# Minibinder design against a Bet v I/Major latex protein domain

The target is a Bet v I/Major latex protein domain-containing protein from Hypocreomycetidae.

Target sequence: MPAALSHATRIIHAPIGQVWGIVASFGGESLWFPNVTKSSLEGFGVGSVRSLWFGNGPTGKDNWDESPVREKLISADPATHSLRWQIFNENISNFESFSDLKVRSIDANTAEIVWSGETDFPDGAERDNLKVFIEDMYKTAMEAIAKKLET

Starting binder: DDDDDDDEELRRSIRRAIIFFLRLMLRMRAGKVEDALDGGDKDAARELMPVLMKYLRQLRPLREADGDDDDDDDEELEEYVEELLRRVLR

Structure prediction before any mutation:
Amino acid sequence: MPAALSHATRIIHAPIGQVWGIVASFGGESLWFPNVTKSSLEGFGVGSVRSLWFGNGPTGKDNWDESPVREKLISADPATHSLRWQIFNENISNFESFSDLKVRSIDANTAEIVWSGETDFPDGAERDNLKVFIEDMYKTAMEAIAKKLET
Amino acid sequence: DDDDDDDEELRRSIRRAIIFFLRLMLRMRAGKVEDALDGGDKDAARELMPVLMKYLRQLRPLREADGDDDDDDDEELEEYVEELLRRVLR
Repeated sequence: MPAALSHATRIIHAPIGQVWGIVASFGGESLWFPNVTKSSLEGFGVGSVRSLWFGNGPTGKDNWDESPVREKLISADPATHSLRWQIFNENISNFESFSDLKVRSIDANTAEIVWSGETDFPDGAERDNLKVFIEDMYKTAMEAIAKKLET
Repeated sequence: DDDDDDDEELRRSIRRAIIFFLRLMLRMRAGKVEDALDGGDKDAARELMPVLMKYLRQLRPLREADGDDDDDDDEELEEYVEELLRRVLR
């Protein structure tokens, strides 16, 4: 049974609609997510699956790996600016991992992203490492959103 | 025995998951280092280097423990990260 793993927040100096427009554009991540060089969406709305390909840099190889990160949209509520998705890939198929993301308005020109994750990954040192990795990923992604919107 | 096989499979599954997330973090962080270097901002690249080095150091022993299947993409990722680190130090 998945249990809480990760949590991070970021203040973004932009109106909530702009922040929501980025995070809710399921499948558009190559336009903003750090080092995602290709992204796609299978299906439409809830139940759709996004695929994210990360680049390997300029070493003469194509910018895509063979096994993208895949994420299925479980729920999306524009009235509460909330999303939930499942993360899956062949290398983590024995575990269930989810993200919840909410955007809330602080004022007309300021919003806050709240991003939480949960997993049934077993307790131990490796789970502690996973928490660090996942929270770093959240913060890196939210910094990219801030840089895109606060210019 | 069956119990021993189940324990070994769980350990392999845990290792594969950690390797997966380490690769993801390396790709994300390496991209930021490269962007800083390409923009001529060596100070920003140097600030990002310790985390990149930390993840690279964690990845190698886990990959070696995972067995005989070398993934050419993973070797290229490690070489890419090492080249970025050399550019930072140059």

All structures and binding outcomes here are computed predictions, with no affinity measurements behind them.

## Trial 1: p.Ile14Tyr/p.Ile18Thr/p.Leu24Ala

Binding after p.Ile14Tyr/p.Ile18Thr/p.Leu24Ala is predicted to be much weaker than for the starting design, which remains the reference, the best design so far. On binder helix 1, both isoleucines lie against target Phe121 and Glu126, while Leu24 covers target Phe54, Val69 and Met137. The variant has no reliable pose. Enlarging one nonpolar side chain and shrinking two may spoil the fit, but their effects cannot be separated.

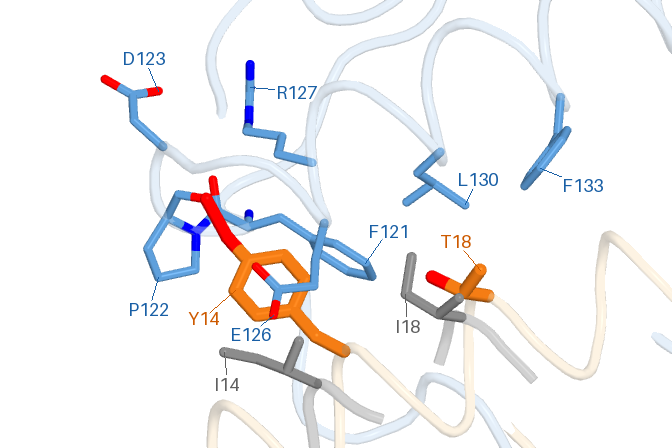
Mutations p.Ile14Tyr/p.Ile18Thr, old side chains gray and new ones orange, with target residues including Phe121, Pro122 and Glu126 in blue. These views use one predicted model apiece and draw its polar contacts as dashes; a bond that most other predictions lack is treated as absent in the text.

## Trial 2: p.Phe20Thr/p.Glu34Val

The predicted effect of p.Phe20Thr/p.Glu34Val on target engagement is a large reduction. In the reference, binder Phe20 rests on target Val69, Asn89, Asn91 and Ile92, and binder Glu34 meets target Pro58. No dependable complex emerges. Threonine is probably too small to replace the ring, although valine may share the blame.

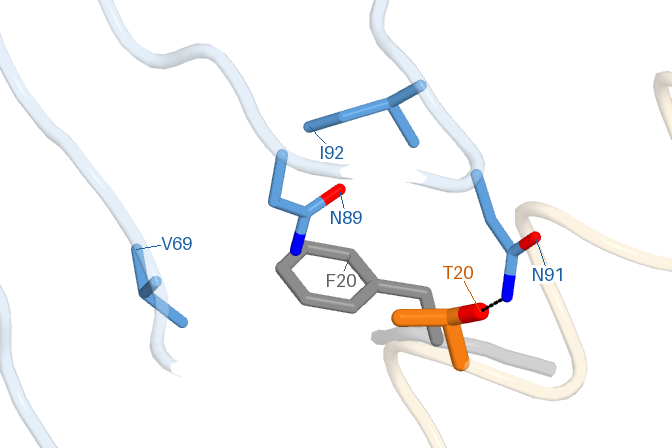
Mutation p.Phe20Thr with target Val69, Asn89, Asn91 and Ile92.

## Trial 3: p.Ala17Met/p.Phe20Gln/p.Tyr80Leu

For p.Ala17Met/p.Phe20Gln/p.Tyr80Leu, the prediction is a severe impairment. Binder Ala17 originally sits against target Phe95, and Tyr80, on binder helix 3, against the target loop at Asn56 and Gly57. Placement is again uncertain. Methionine may crowd the alanine's site, and a second failure without Phe20 suggests, without proving, that its ring matters.

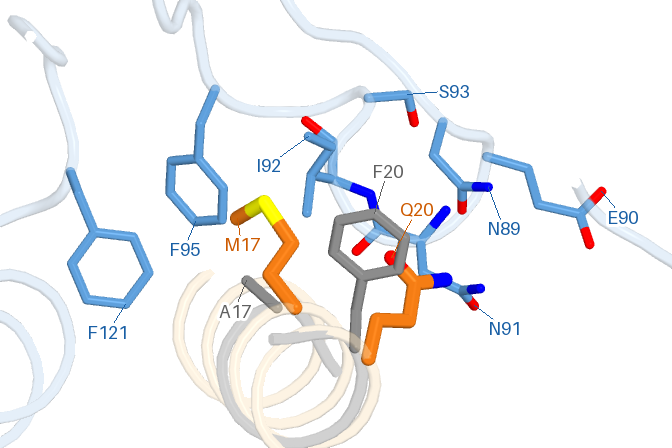
Mutations p.Ala17Met/p.Phe20Gln, laid onto the earlier design's pose, with target Asn89, Asn91, Ile92 and Phe95.

## Trial 4: p.Ser13Lys/p.Ile14Arg/p.Tyr80Arg

Binding after p.Ser13Lys/p.Ile14Arg/p.Tyr80Arg is predicted to be weaker. Binder Lys13 still touches target Asn94 but lacks serine's hydrogen bond to it. Binder Arg14 forms a salt bridge with target Glu126, while Arg80 finds no lasting partner. Binder Ala17 also leaves target Phe95, and Phe20 leaves target Ile92, so the new charge pair apparently fails to offset the losses.

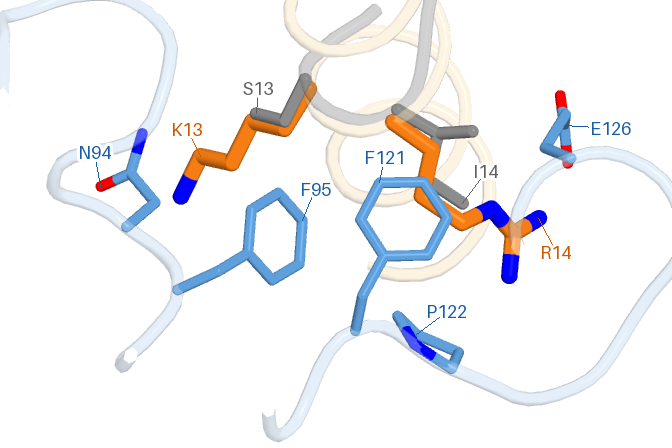
Mutations p.Ser13Lys/p.Ile14Arg with target Asn94, Phe95, Phe121 and Glu126.

## Trial 5: p.Arg29Lys/p.Glu34Asp

With p.Arg29Lys/p.Glu34Asp, predicted target engagement improves, and this variant becomes the reference. Both helix 1 mutations preserve charge. Binder Lys29 keeps the salt bridge to target Asp136 but drops the hydrogen bond to Thr140, and the shorter Asp34 lets go of target Pro58. Binder Met28 gains a backbone hydrogen bond to target Asn35. The helix may seat better, though the contacts do not clearly explain the gain.

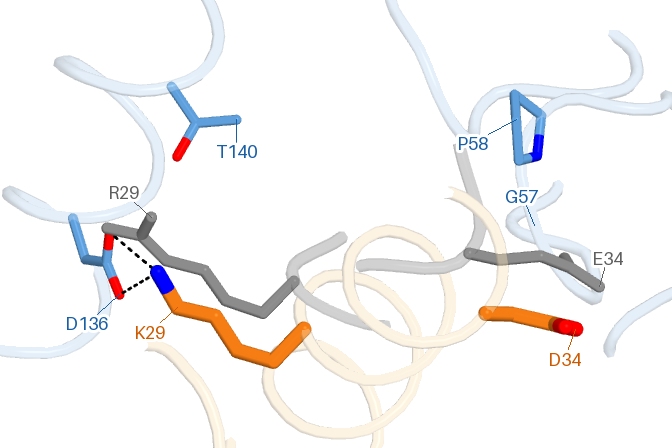
Mutations p.Arg29Lys/p.Glu34Asp with target Gly57, Pro58, Asp136 and Thr140.

## Trial 6: p.Phe21Lys/p.Met28Tyr

The computed verdict on p.Phe21Lys/p.Met28Tyr is a major impairment. Binder Phe21 occupies a hydrophobic patch of target Ile87, Ile92, Leu130 and Ile134, and binder Met28 fits against target Phe54, Met137 and Thr140. The variant cannot be placed with confidence. Burying lysine's charge is likely costly, and a rigid tyrosine may fit poorly where methionine can bend.

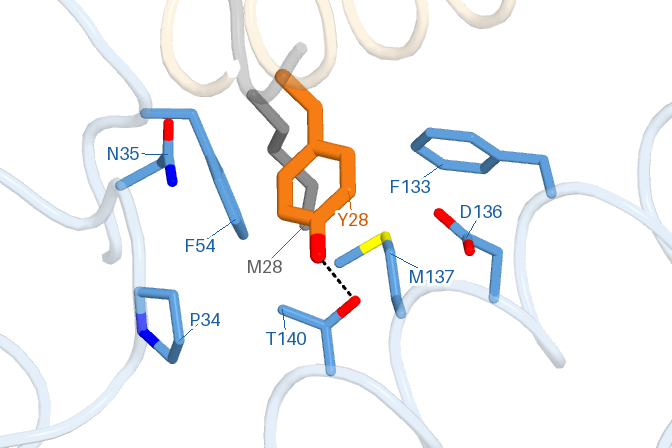
Mutation p.Met28Tyr with target Pro34, Asn35, Phe54, Met137 and Thr140.

## Trial 7: p.Leu24Gln

Binding after p.Leu24Gln is predicted to be stronger, making this the new reference. Binder Gln24 retains target Val69 but gives up leucine's contacts with Phe54 and Met137. The gain belongs to this mutation alone, yet reduced packing does not explain it. One possibility is that the site is partly exposed and suits a slim side chain with a neutral polar tip.

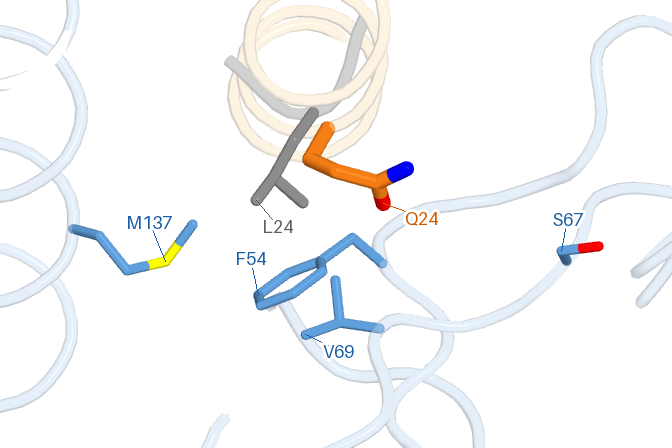
Mutation p.Leu24Gln with target Phe54, Ser67, Val69 and Met137.

## Trial 8: p.Ala17Val/p.Gly31Ala/p.Tyr80Arg

Relative to the reference, p.Ala17Val/p.Gly31Ala/p.Tyr80Arg reduces predicted engagement. Binder Val17 meets the same target residues as alanine: Ile92, Phe95 and Phe121. Binder Ala31 loses glycine's marginal contact with target Gly55, and Arg80 loses tyrosine's contact with target Pro58. The pose shifts, separating binder Ser13 from target Asn94 and binder Phe20 from target Asn89. Added bulk on helix 1 may be displacing it.

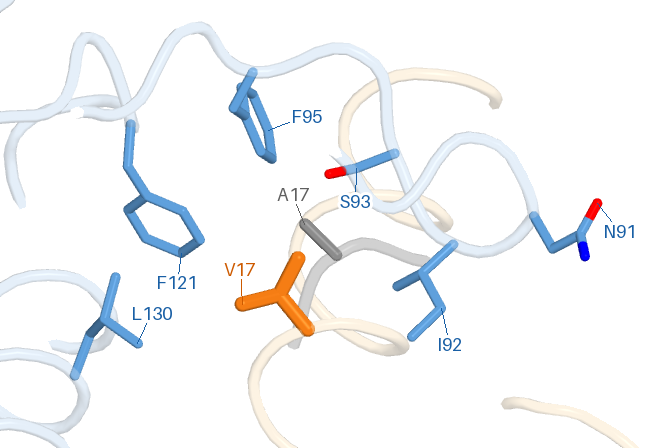
Mutation p.Ala17Val with target Ile92, Phe95 and Phe121.

## Trial 9: p.Gln58Glu/p.Leu62Phe

For p.Gln58Glu/p.Leu62Phe, the models point to a severe impairment. On binder helix 2, Gln58 lies against target Phe133, which Glu58 only grazes. Binder Phe62 loses leucine's faint contact with target Glu126, and binder Ile18 comes away from target Phe133. A new negative charge may be unwelcome beside a target helix bearing Glu126 and Asp136, or the added ring may disturb the binder's own packing.

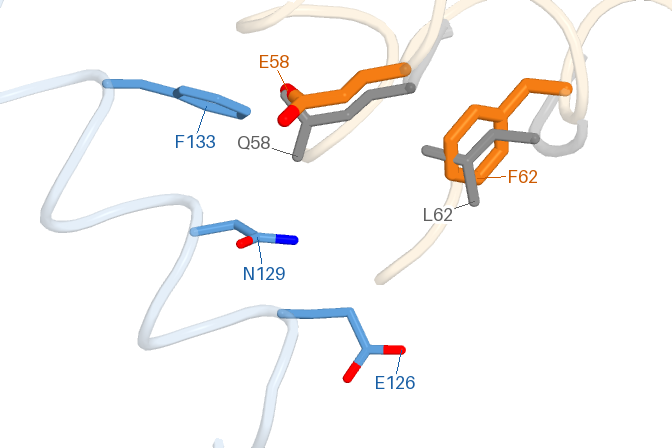
Mutations p.Gln58Glu/p.Leu62Phe with target Glu126, Asn129 and Phe133.

## Trial 10: p.Ile14Leu/p.Ala17Val

Binding after p.Ile14Leu/p.Ala17Val is expected to be much weaker. Both binder positions keep their partners, including target Phe121, Pro122 and Glu126 for Leu14. Farther along, binder Lys32 leaves target Asn35 while other packing is gained, so the contacts do not account for the drop. Val17 has now appeared in two losing variants, perhaps because its branched side chain suits a tight helical site poorly.

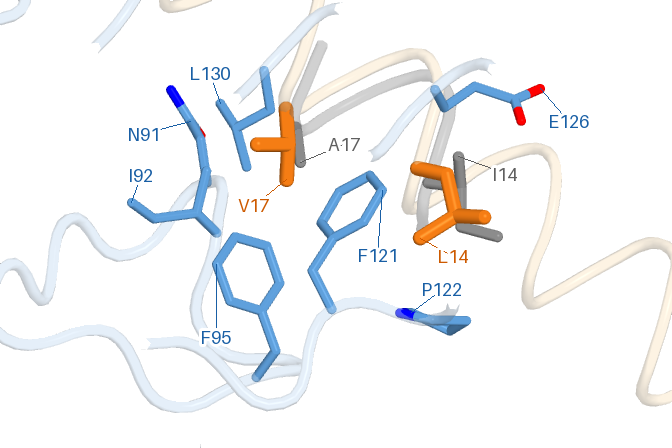
Mutations p.Ile14Leu/p.Ala17Val with target Ile92, Phe95, Phe121, Pro122 and Glu126.

## Trial 11: p.Arg23His/p.Val51His/p.Tyr55Trp

The modelled effect of p.Arg23His/p.Val51His/p.Tyr55Trp on engagement is a steep decline. Binder His23 makes a hydrogen bond to target Glu66 in place of arginine's salt bridge. On helix 2, His51 loses valine's slight contact with target Asp136, and Trp55 moves to target Asn129, abandoning tyrosine's packing on Phe133 and hydrogen bond to Asp136. Binder Ile18 and Leu22 also lose target Phe133, and uncovering this ring plausibly contributes.

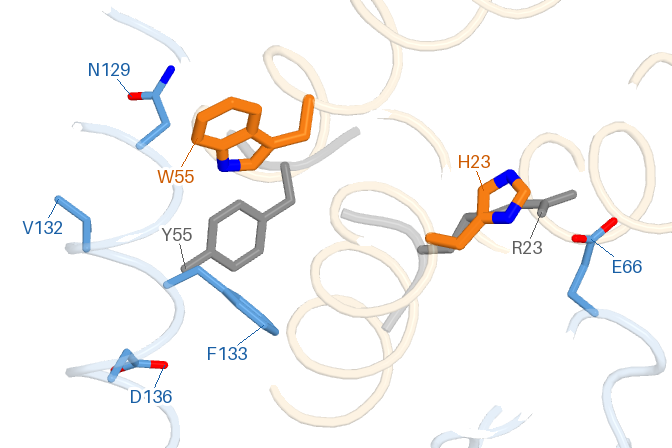
Mutations p.Arg23His/p.Tyr55Trp with target Glu66, Asn129, Phe133 and Asp136.

## Trial 12: p.Leu22Asn/p.Gln24Arg

A large impairment is predicted for p.Leu22Asn/p.Gln24Arg. Binder Asn22 still meets target Phe133, but offers the ring a polar amide in place of leucine. Binder Arg24 extends beyond target Val69 to Phe54 and Met137, bringing charge to a nonpolar surface. Binder Ala17 and Phe21 both lose target Ile92, suggesting that helix 1 sits less well.

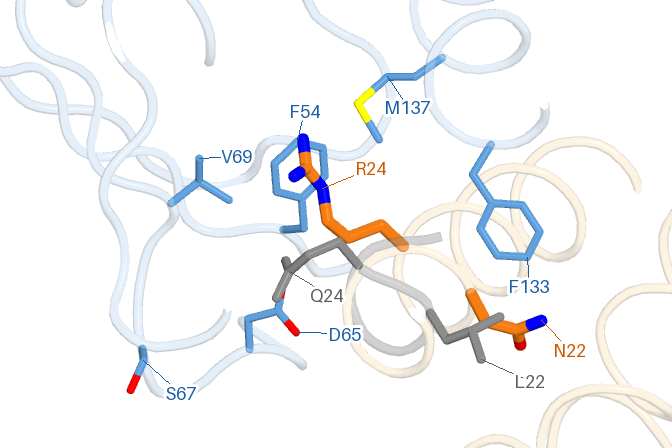
Mutations p.Leu22Asn/p.Gln24Arg with target Phe54, Val69, Phe133 and Met137.

## Trial 13: p.Lys32Met/p.Leu77Glu/p.Tyr80Arg

Binding after p.Lys32Met/p.Leu77Glu/p.Tyr80Arg is predicted to be stronger, and all three mutations enter the reference. Binder Met32 trades lysine's contact with target Asn35 for Pro34 and Thr140, plausibly extending the nonpolar face of helix 1. On helix 3, Glu77 drops leucine's marginal contact with target Pro58, while Arg80 lies along target Asn56, Gly57 and Pro58. Binder Arg16 gains a hydrogen bond to target Asn91, and Gln24 reaches target Phe54. Arg80 had no steady partner in two losing variants, so its value may depend on the accompanying mutations.

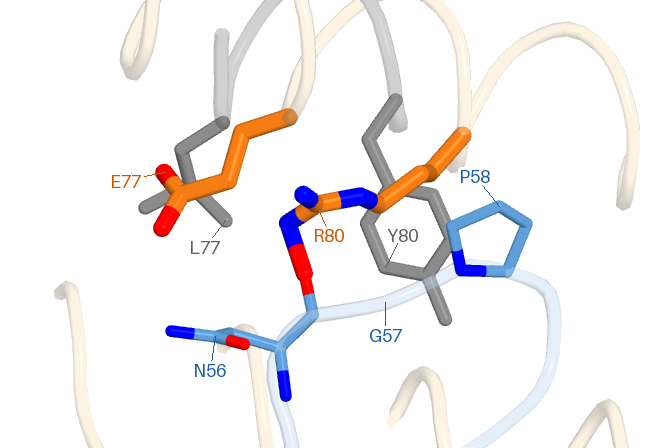
Mutations p.Leu77Glu/p.Tyr80Arg with target Asn56, Gly57 and Pro58.

## Trial 14: p.Arg16Ser/p.Phe21Tyr/p.Arg27Gln

Under p.Arg16Ser/p.Phe21Tyr/p.Arg27Gln, computed engagement falls below that of the reference. Binder Ser16 hydrogen-bonds to the backbone of target Asn91 but lacks arginine's packing there. Binder Tyr21 keeps target Ile92, Leu130 and Ile134, while adding a hydroxyl to this oily patch. Binder Gln27 retains target Asn35 and Phe54, but exchanges Asn56 for Trp64 and forfeits the salt bridge to Glu66. Any of these could contribute.

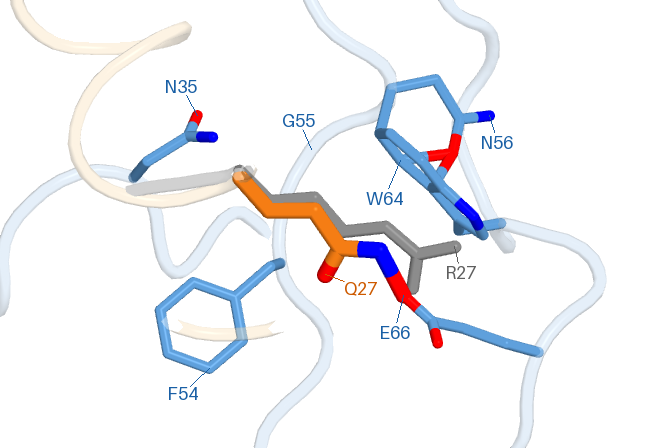
Mutation p.Arg27Gln with target Asn35, Phe54, Asn56, Trp64 and Glu66.

## Trial 15: p.Arg23Met/p.Gln24Met/p.Met28Phe

For p.Arg23Met/p.Gln24Met/p.Met28Phe, the predicted result is a major impairment. Binder Met24 adds contact with target Met137, and Phe28 adds target Phe33. Binder Met23, however, cannot keep the salt bridge to target Glu66, and binder Arg16 loses its hydrogen bond to target Asn91. Extra hydrophobic bulk apparently fails to compensate, and may itself crowd the interface.

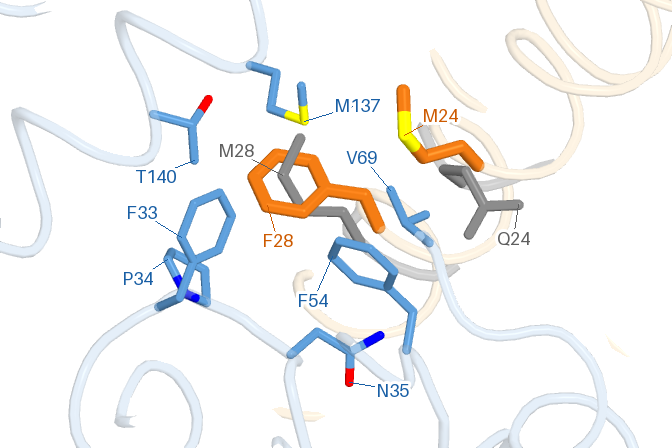
Mutations p.Gln24Met/p.Met28Phe with target Phe33, Phe54, Val69 and Met137.

## The resulting design

The best design is that of trial 13, carrying p.Leu24Gln/p.Arg29Lys/p.Lys32Met/p.Glu34Asp/p.Leu77Glu/p.Tyr80Arg. It is predicted to bind far better than the starting design, with a confidently modelled interface.

Final binder: DDDDDDDEELRRSIRRAIIFFLRQMLRMKAGMVDDALDGGDKDAARELMPVLMKYLRQLRPLREADGDDDDDDDEEEEERVEELLRRVLR

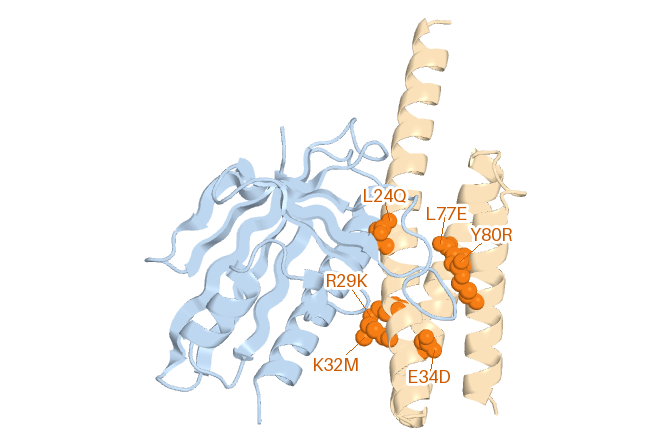
The whole final complex, target pale blue and binder pale orange, with side chains that differ from the start as orange spheres.

## What the predictions favor

Binder helix 1 carries most of the interface. The predictions favor phenylalanine at binder position 20, against target Val69 and Ile92, and at 21, against target Ile92, Leu130 and Ile134. Binder Ile14, Ile18 and a small Ala17 fit the region around target Phe95 and Phe121. Flexible methionines at binder positions 25, 28 and 32 span target Phe133, Met137, Thr140 and Pro34, while binder Leu22, Tyr55 and Gln58 help cover Phe133. At binder position 24, glutamine is preferred to leucine, the only preference established by a single mutation.

Around this core, the models favor positive side chains facing the target's acids: binder Arg23 and Arg27 for Glu66, and Lys29 for Asp136. Binder Ser13, Arg16 and Tyr55 supply hydrogen bonds to target Asn94, Asn91 and Asp136, respectively, and Lys29 reaches target Thr140 in the final model. Binder Asp73 remains near the like charge of target Glu66, an untested liability.

Although these mutations came in combinations, the predictions argue against enlarging binder position 17, placing rings at 28, adding charge at 21 or 24, removing the ring at 20, and giving up the salt bridges to target Glu66 or the cover over target Phe133.